Mutations in a minibinder against a YbjN domain-containing protein

Target, a YbjN domain-containing protein from Pseudomonadota: MTNLASEDPVAALHNPLDLLEQLVAEQDWAYDRISDDEVSAVVPGSWCEYQLRFFWREEESVLQVACAFDMRVPDAKRGVIYETLGLINERMWMGHFELWSEDGTVLFRHASFLDEDVSGMSLNHAELLIQCAISECERLYPVFQFVLWAGKKPGEALESALLETAGEA

Starting binder: SEATKRRQARVILEFMRFVKELAKESGKPAEFMLFIKRKELSASVDPDGNVINVEMDPELREVYDAALAQFEAEQ

The two are predicted to dock like this:
Amino acid sequence: MTNLASEDPVAALHNPLDLLEQLVAEQDWAYDRISDDEVSAVVPGSWCEYQLRFFWREEESVLQVACAFDMRVPDAKRGVIYETLGLINERMWMGHFELWSEDGTVLFRHASFLDEDVSGMSLNHAELLIQCAISECERLYPVFQFVLWAGKKPGEALESALLETAGEA
Amino acid sequence: SEATKRRQARVILEFMRFVKELAKESGKPAEFMLFIKRKELSASVDPDGNVINVEMDPELREVYDAALAQFEAEQ
């Protein structure tokens, strides 16, 4: 008559993806808990449906967020996009934008260590990660459109986008 | 939301402003396109600031009209 006793609640670090999955589900976004190590969601945004993904590397206690655009950068435009990325990234406080050379996808990415002495990710931390990833994508997506489809120089495109957001936030 | 629509309209307006400058430099209309939620808008702006050859997904009409109104007011 031996029960499986509940484990001591402080015995191990909780998987942060459990909380992130809960928050994503509460938004009514289409999502998938792909594995213990990955959650994926489709986020309706102003410019596109973003592909929001979280990756958990338990051994290193590293959580990574990635938030991808729906665009594919043509090979001929890769050079100007690398310049655009350089200018964008020097101004970012958290995370960065990158171009995946294999398929031309542009995405926001950020990684952080979780504290070993905490029994899980805080609600505030999880909410900020989701909010930051989406907000940065909303803010900077137009810069890439200006460069790709209007032929604006990267510095001009970034300057225009930043001026517009200053009046709204 | 209304804030989203204002952001979208402002971006369309910036495209119009920019390609007007290109048209003035070349002496002929300049074209742009952009995508919002996979819905396409394309148009040209001539050197005098007239927006021509407009093709758009109907869902973009409201934000396009807002951008155009502002663009014309600036002429």

Every structure and binding outcome described here was computed, and none was measured.

Step 1. All told, the R6Q/E14K variant was predicted to bind the target more weakly than the starting design. In the binder's first helix, R6 had made no steady contact, while E14 had rested against target F146 and E164. Lysine might have relieved the repulsion between the two glutamates, but the variant could not be placed reliably on the target, leaving the loss unexplained. The starting design remained the current lead.

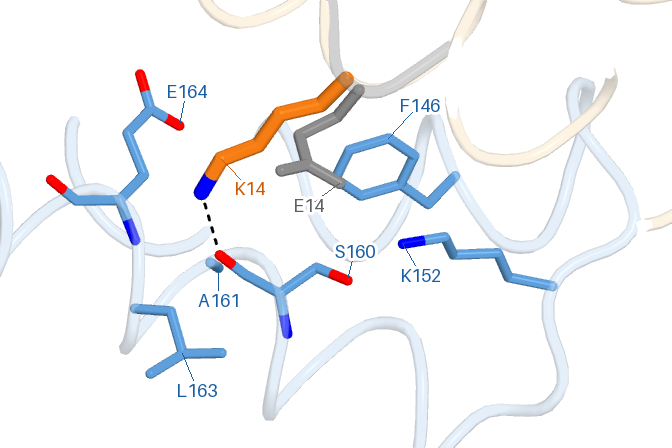
E14K near target F146, K152 and E164, with the old side chain in gray, the new one in orange and target residues in blue. Each close-up shows one of several predicted models, with close polar atoms joined by dashes; only those that persist from model to model count as bonds in the text.

Step 2. I36M and K37G were examined next, and the prediction was reduced binding. Binder I36, in the first strand, had grazed target S46 and W47, and the loop residue K37 had shared a backbone hydrogen bond with target W47. No dependable binding mode emerged. Glycine may have loosened the loop, although its effect could not be separated from that of I36M.

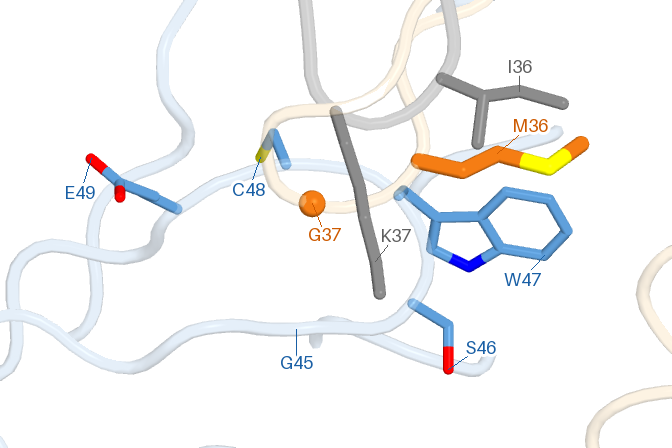
K37G and I36M beside target residues G45 through E49.

Step 3. Under V11L, the interface with the target was predicted to become stronger. In the binder's first helix, valine had contacted target W47 and P142; leucine kept both and also reached F146. Its extra carbon probably filled this hydrophobic patch more fully. Elsewhere, binder R38 gained a salt bridge to target D70. The variant became the current lead.

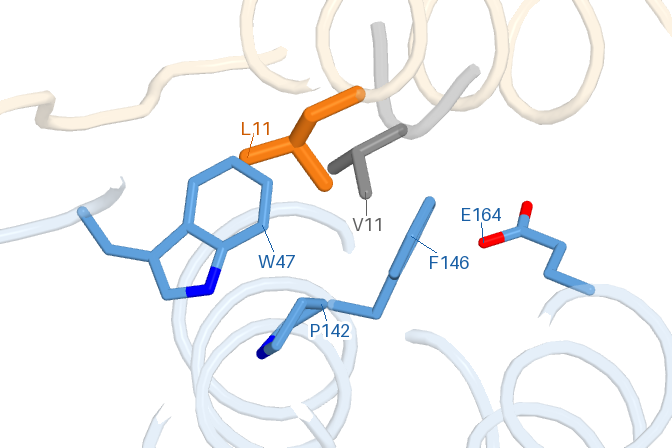
V11L with target W47, P142, F146 and E164.

Step 4. Overall, the T4S/K37M variant was predicted to bind far more weakly than the current lead. Binder T4, in the first helix, had leaned on target S46, and binder K37 had bonded to the backbone of target W47. The mutations removed a methyl group and a positive charge beside the same target loop, but no credible complex was obtained to show which mattered.

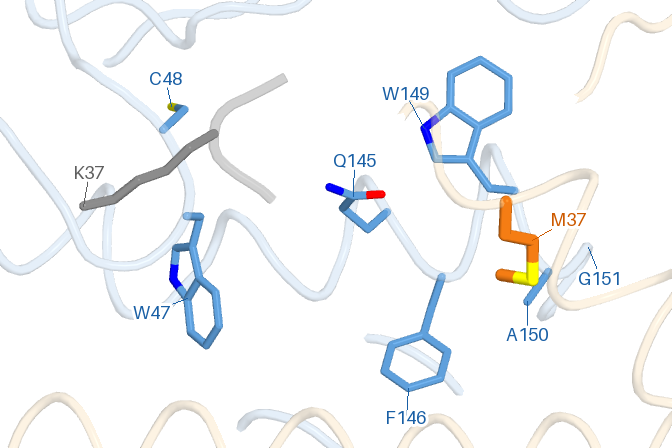
K37M, overlaid on the earlier design's pose, with target W47, C48, Q145 and W149.

Step 5. For E14W, the prediction was greatly reduced binding. Binder E14 had lain against target F146, close to the like charge of target E164. Tryptophan removed that repulsion and offered an aromatic partner for F146, yet the binder's placement became uncertain. The indole may have been too bulky for this position.

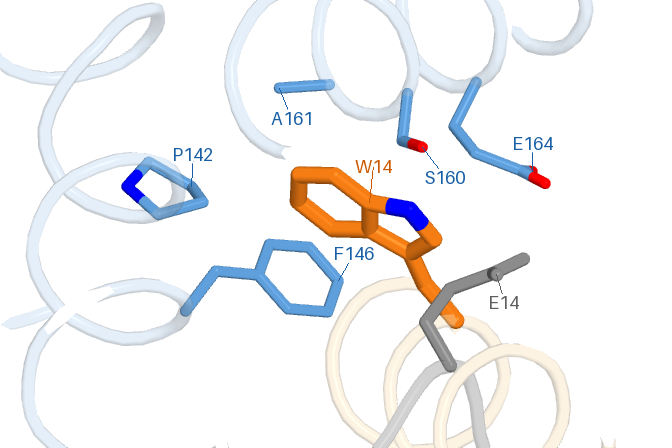
E14W with target P142, F146 and E164.

Step 6. Under I36Y, the modelled interface became much weaker. The binder's isoleucine had only brushed target S46 and W47, and the tyrosine variant had no well-defined pose. Such light contacts did not explain so large a loss; the β-branched side chain may have helped support the binder's own strand.

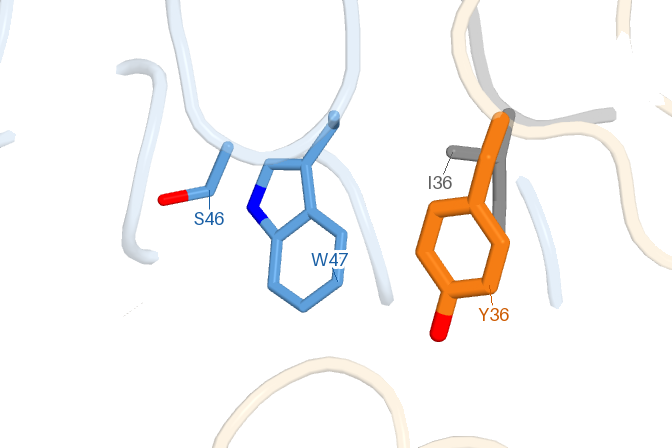
I36Y next to target S46 and W47.

Step 7. Taken together, R10D and K37M gave a variant expected to bind far more weakly. Binder R10, in the first helix, had touched target E164, and binder K37 had made the backbone bond to target W47. Aspartate could have been repelled by E164, but the complex was too uncertain to confirm this, and K37M had also been part of the loss in step 4.

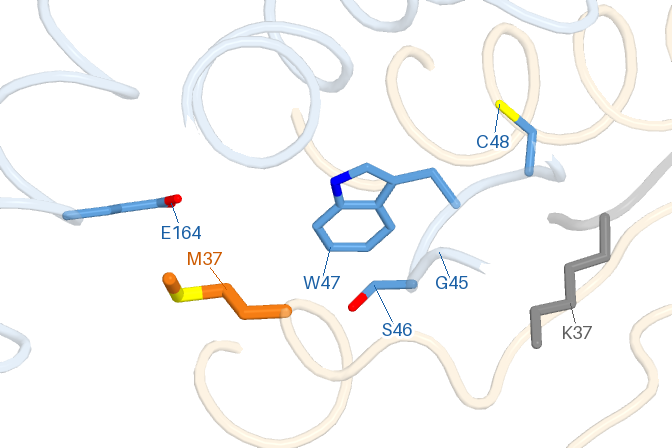
K37M, superimposed on the earlier design's pose, with target G45 through C48 and E164.

Step 8. Q8R and F15T were tested together, with a prediction of sharply reduced binding. In the binder's first helix, Q8 had hydrogen-bonded to the backbone of target S46, and F15 had nestled against target Q145, F146 and A150. The variant could not be positioned with confidence. Threonine was probably too small to cover the same helical surface, and arginine may also have disturbed the hydrogen bond.

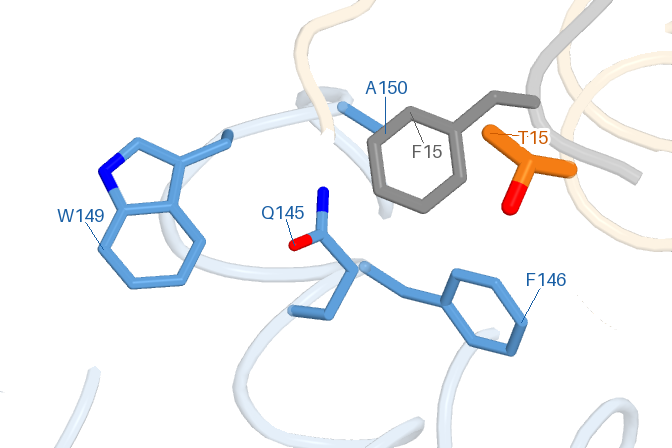
F15T with target Q145, F146, W149 and A150.

Step 9. Under R7F and L11Q, the interface was predicted to become far weaker. Binder R7, also in the first helix, had hydrogen-bonded to target S46, lain against W47 and formed a salt bridge with E138. Binder L11 had covered target W47, P142 and F146. No reliable pose remained. Either mutation could have been responsible, since phenylalanine cannot make arginine's polar bonds and glutamine is poorly suited to a hydrophobic patch.

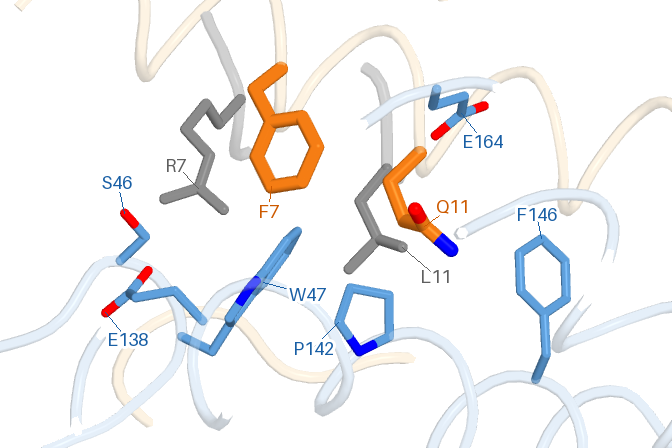
R7F and L11Q with target S46, W47, E138, P142 and F146.

Step 10. All told, the M33Q/K37Y variant was predicted to bind the target far more strongly. In the binder's first strand, M33 had rested on target W149, whereas Q33 formed a backbone-to-backbone hydrogen bond with it. Binder Y37 kept the backbone bond to target W47, added hydrogen bonds to the backbones of G45 and C48, and lay across G45, W47, C48 and E49. Binder R38 also gained a bond to the backbone of target D70. A ring with a polar tip plausibly suited the target's G45–E49 loop, though neither mutation was tested alone. Both joined V11L in the current lead.

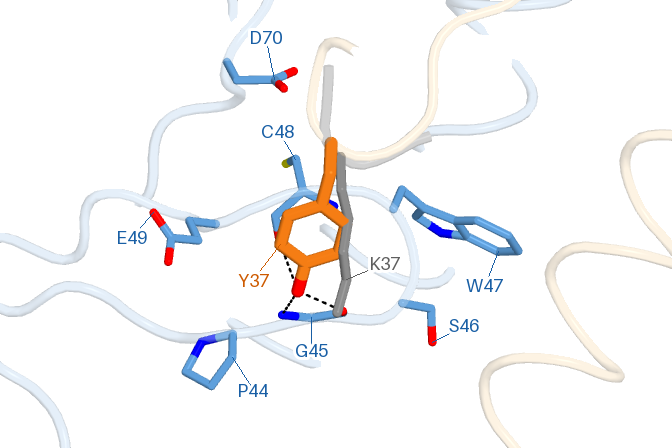
K37Y with target P44 through E49 and D70.

Step 11. For F15Y, the computed result was much reduced binding. The binder's tyrosine retained phenylalanine's contacts with target Q145, F146 and A150 and added hydrogen bonds to the backbones of the first two. However, binder Q33 and R38 lost their bonds to the backbones of target W149 and D70, respectively. Accommodating the hydroxyl may have shifted the binder, so that a local gain cost more elsewhere.

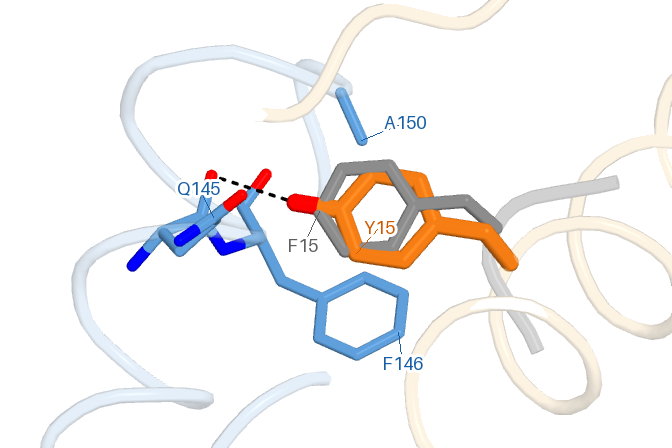
F15Y against target Q145, F146 and A150.

Step 12. With E14W and Q33F, the interface was expected to become far weaker. Binder E14 had contacted target F146, and binder Q33 had bonded to the backbone of target W149; the variant had no trustworthy placement. E14W alone had been damaging in step 5 and may have sufficed here, leaving the effect of Q33F unknown.

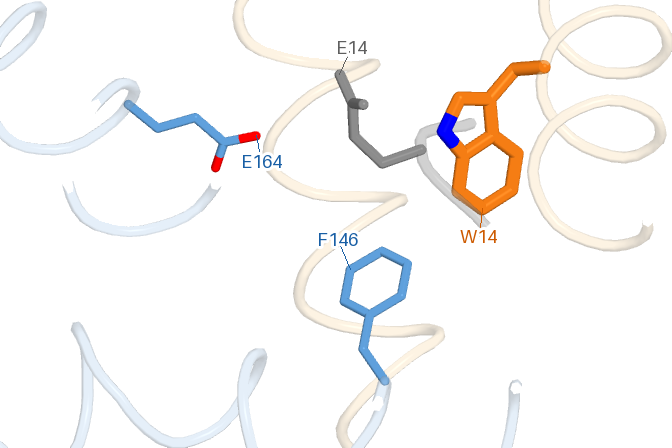
E14W, laid onto the earlier design's pose, with target F146 and E164.

Step 13. Overall, the F35Q/Y37M variant was modelled as binding much more weakly. In the binder's strand, Q35 kept the backbone hydrogen bond to target Q145 but lost phenylalanine's packing against W149. Binder M37 kept the backbone bond to target W47 and touched W47 and C48, but lacked tyrosine's other hydrogen bonds and its reach to G45 and E49. The two bonds lost in step 11 disappeared again. Backbone bonding at binder positions 35 and 37 apparently could not make up for losing both rings.

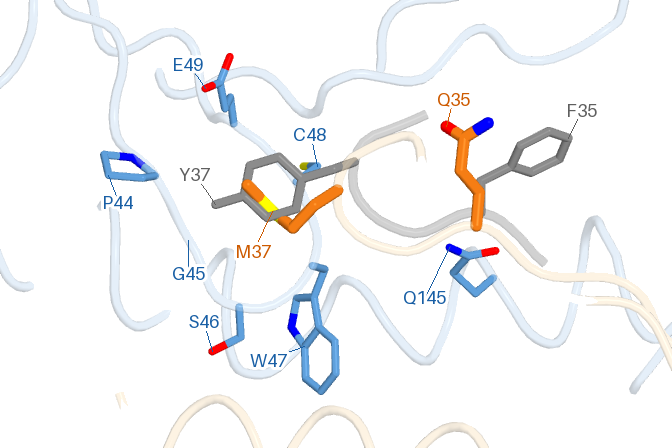
Y37M and F35Q with target P44 through E49 and Q145.

Step 14. F15Y was examined with R38N, and the prediction was greatly reduced binding. Binder Y15 again added bonds to the backbones of target Q145 and F146. In the binder's loop, R38 had packed against target D70 and bonded to its backbone, whereas the shorter, neutral N38 only hydrogen-bonded to that residue. Given step 11, F15Y could have accounted for the loss by itself.

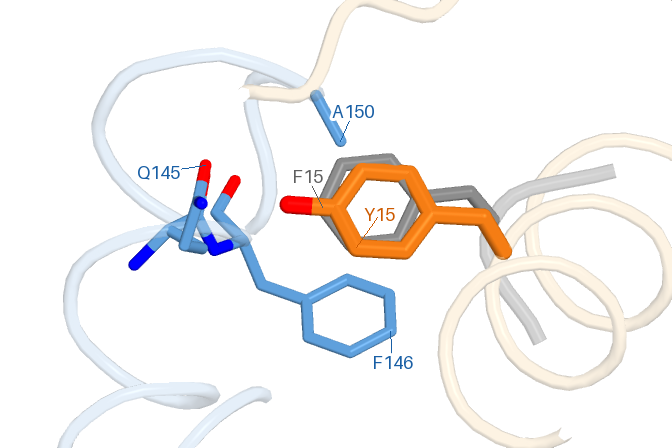
F15Y alongside target Q145, F146 and A150.

Step 15. Under L22S, the predicted interface became weaker. L22, in the binder's first helix, had lightly touched target A150, and serine made no persistent contact. Leucine may have contributed hydrophobic cover at the rim of the interface, or stabilized the helix better than serine.

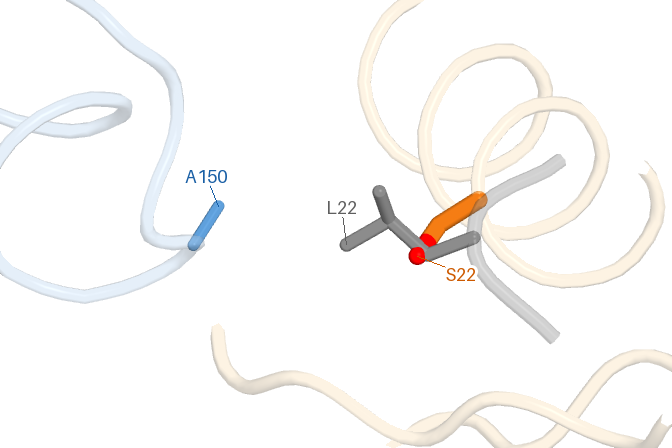
L22S near target A150.

Step 16. Altogether, the L11I/F18A variant was predicted to bind far more weakly. Binder L11 had sat against target W47 and P142, and F18, two helical turns along, against target F146, A150 and K152. No convincing complex was found. Alanine removed a broad packing surface and isoleucine moved the side-chain branch toward the backbone; either could have spoiled the fit.

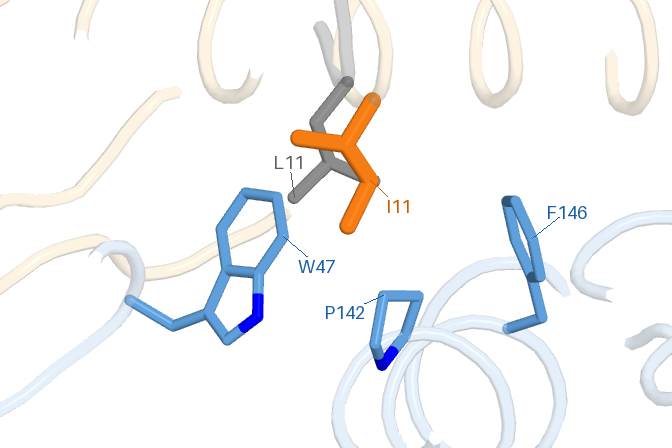
L11I with target W47, P142 and F146.

Step 17. For T4I with R10A, the prediction was enhanced binding. Binder I4 contacted target S46 as threonine had, and binder position 10 had no steady contact before or after. The gains lay elsewhere: binder F32 met target A150, binder I36 settled against target W47, and binder F35 added a backbone hydrogen bond to target Y141. Binder R38 lost its bond to the backbone of target D70. The mutations may have subtly reseated the binder, but their own contacts did not explain the improvement. Both were carried forward.

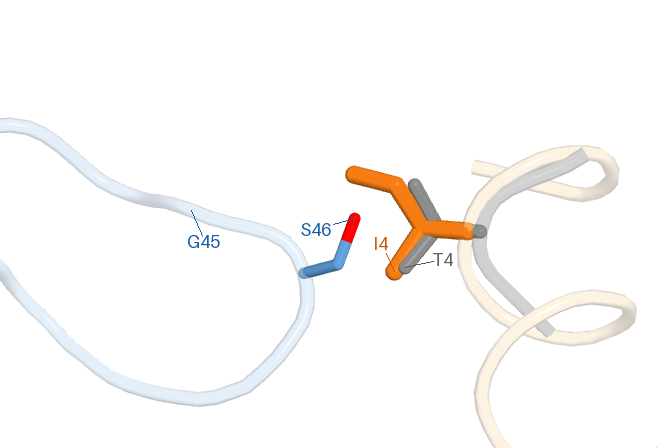
T4I beside target G45 and S46.

The best design overall came from step 17 and carried T4I, R10A, V11L, M33Q and K37Y. It was predicted to bind far better than the starting design, with a confidently modelled interface.

Final binder: SEAIKRRQAALILEFMRFVKELAKESGKPAEFQLFIYRKELSASVDPDGNVINVEMDPELREVYDAALAQFEAEQ

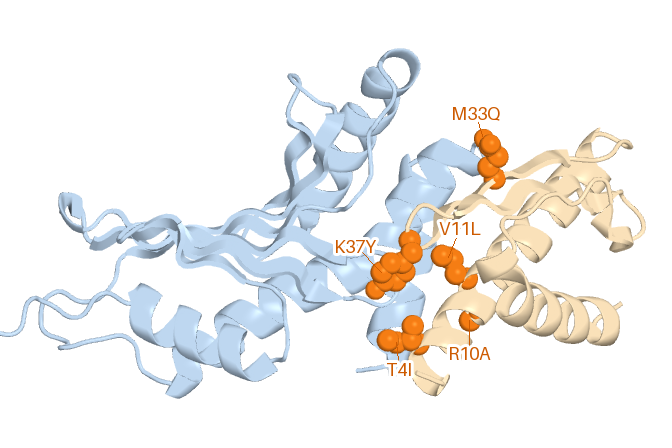
The final complex, with the target in pale blue, the binder in pale orange and side chains differing from the start as orange spheres.

The predictions favored a binder that engaged both the target's G45–E49 segment and its E138–A150 helix. On the binder's helix, this meant leucine at 11 against target W47 and P142, and phenylalanines at 15 and 18 against target F146 and A150. Binder R7 and Q8 supplied hydrogen bonds to target S46, with R7 also pairing with target E138, although neither was varied alone. Along the binder's strand and loop, the favored arrangement placed Q33 and F35 against target W149, tyrosine at 37 to pack on and hydrogen-bond with the target loop, and arginine at 38 opposite target D70. Isoleucine at binder position 4 and alanine at 10 were favored as a pair.

Single mutations in the binder argued against tryptophan at 14, tyrosine at 15 or 36, and serine at 22. Paired mutations argued, less directly, against a polar residue at 11, small residues at 15 or 18, glutamine at 35, and glycine or methionine at 37. The predictions favored added contacts that left the rest of the interface largely intact, and an extra hydrogen bond was not enough on its own.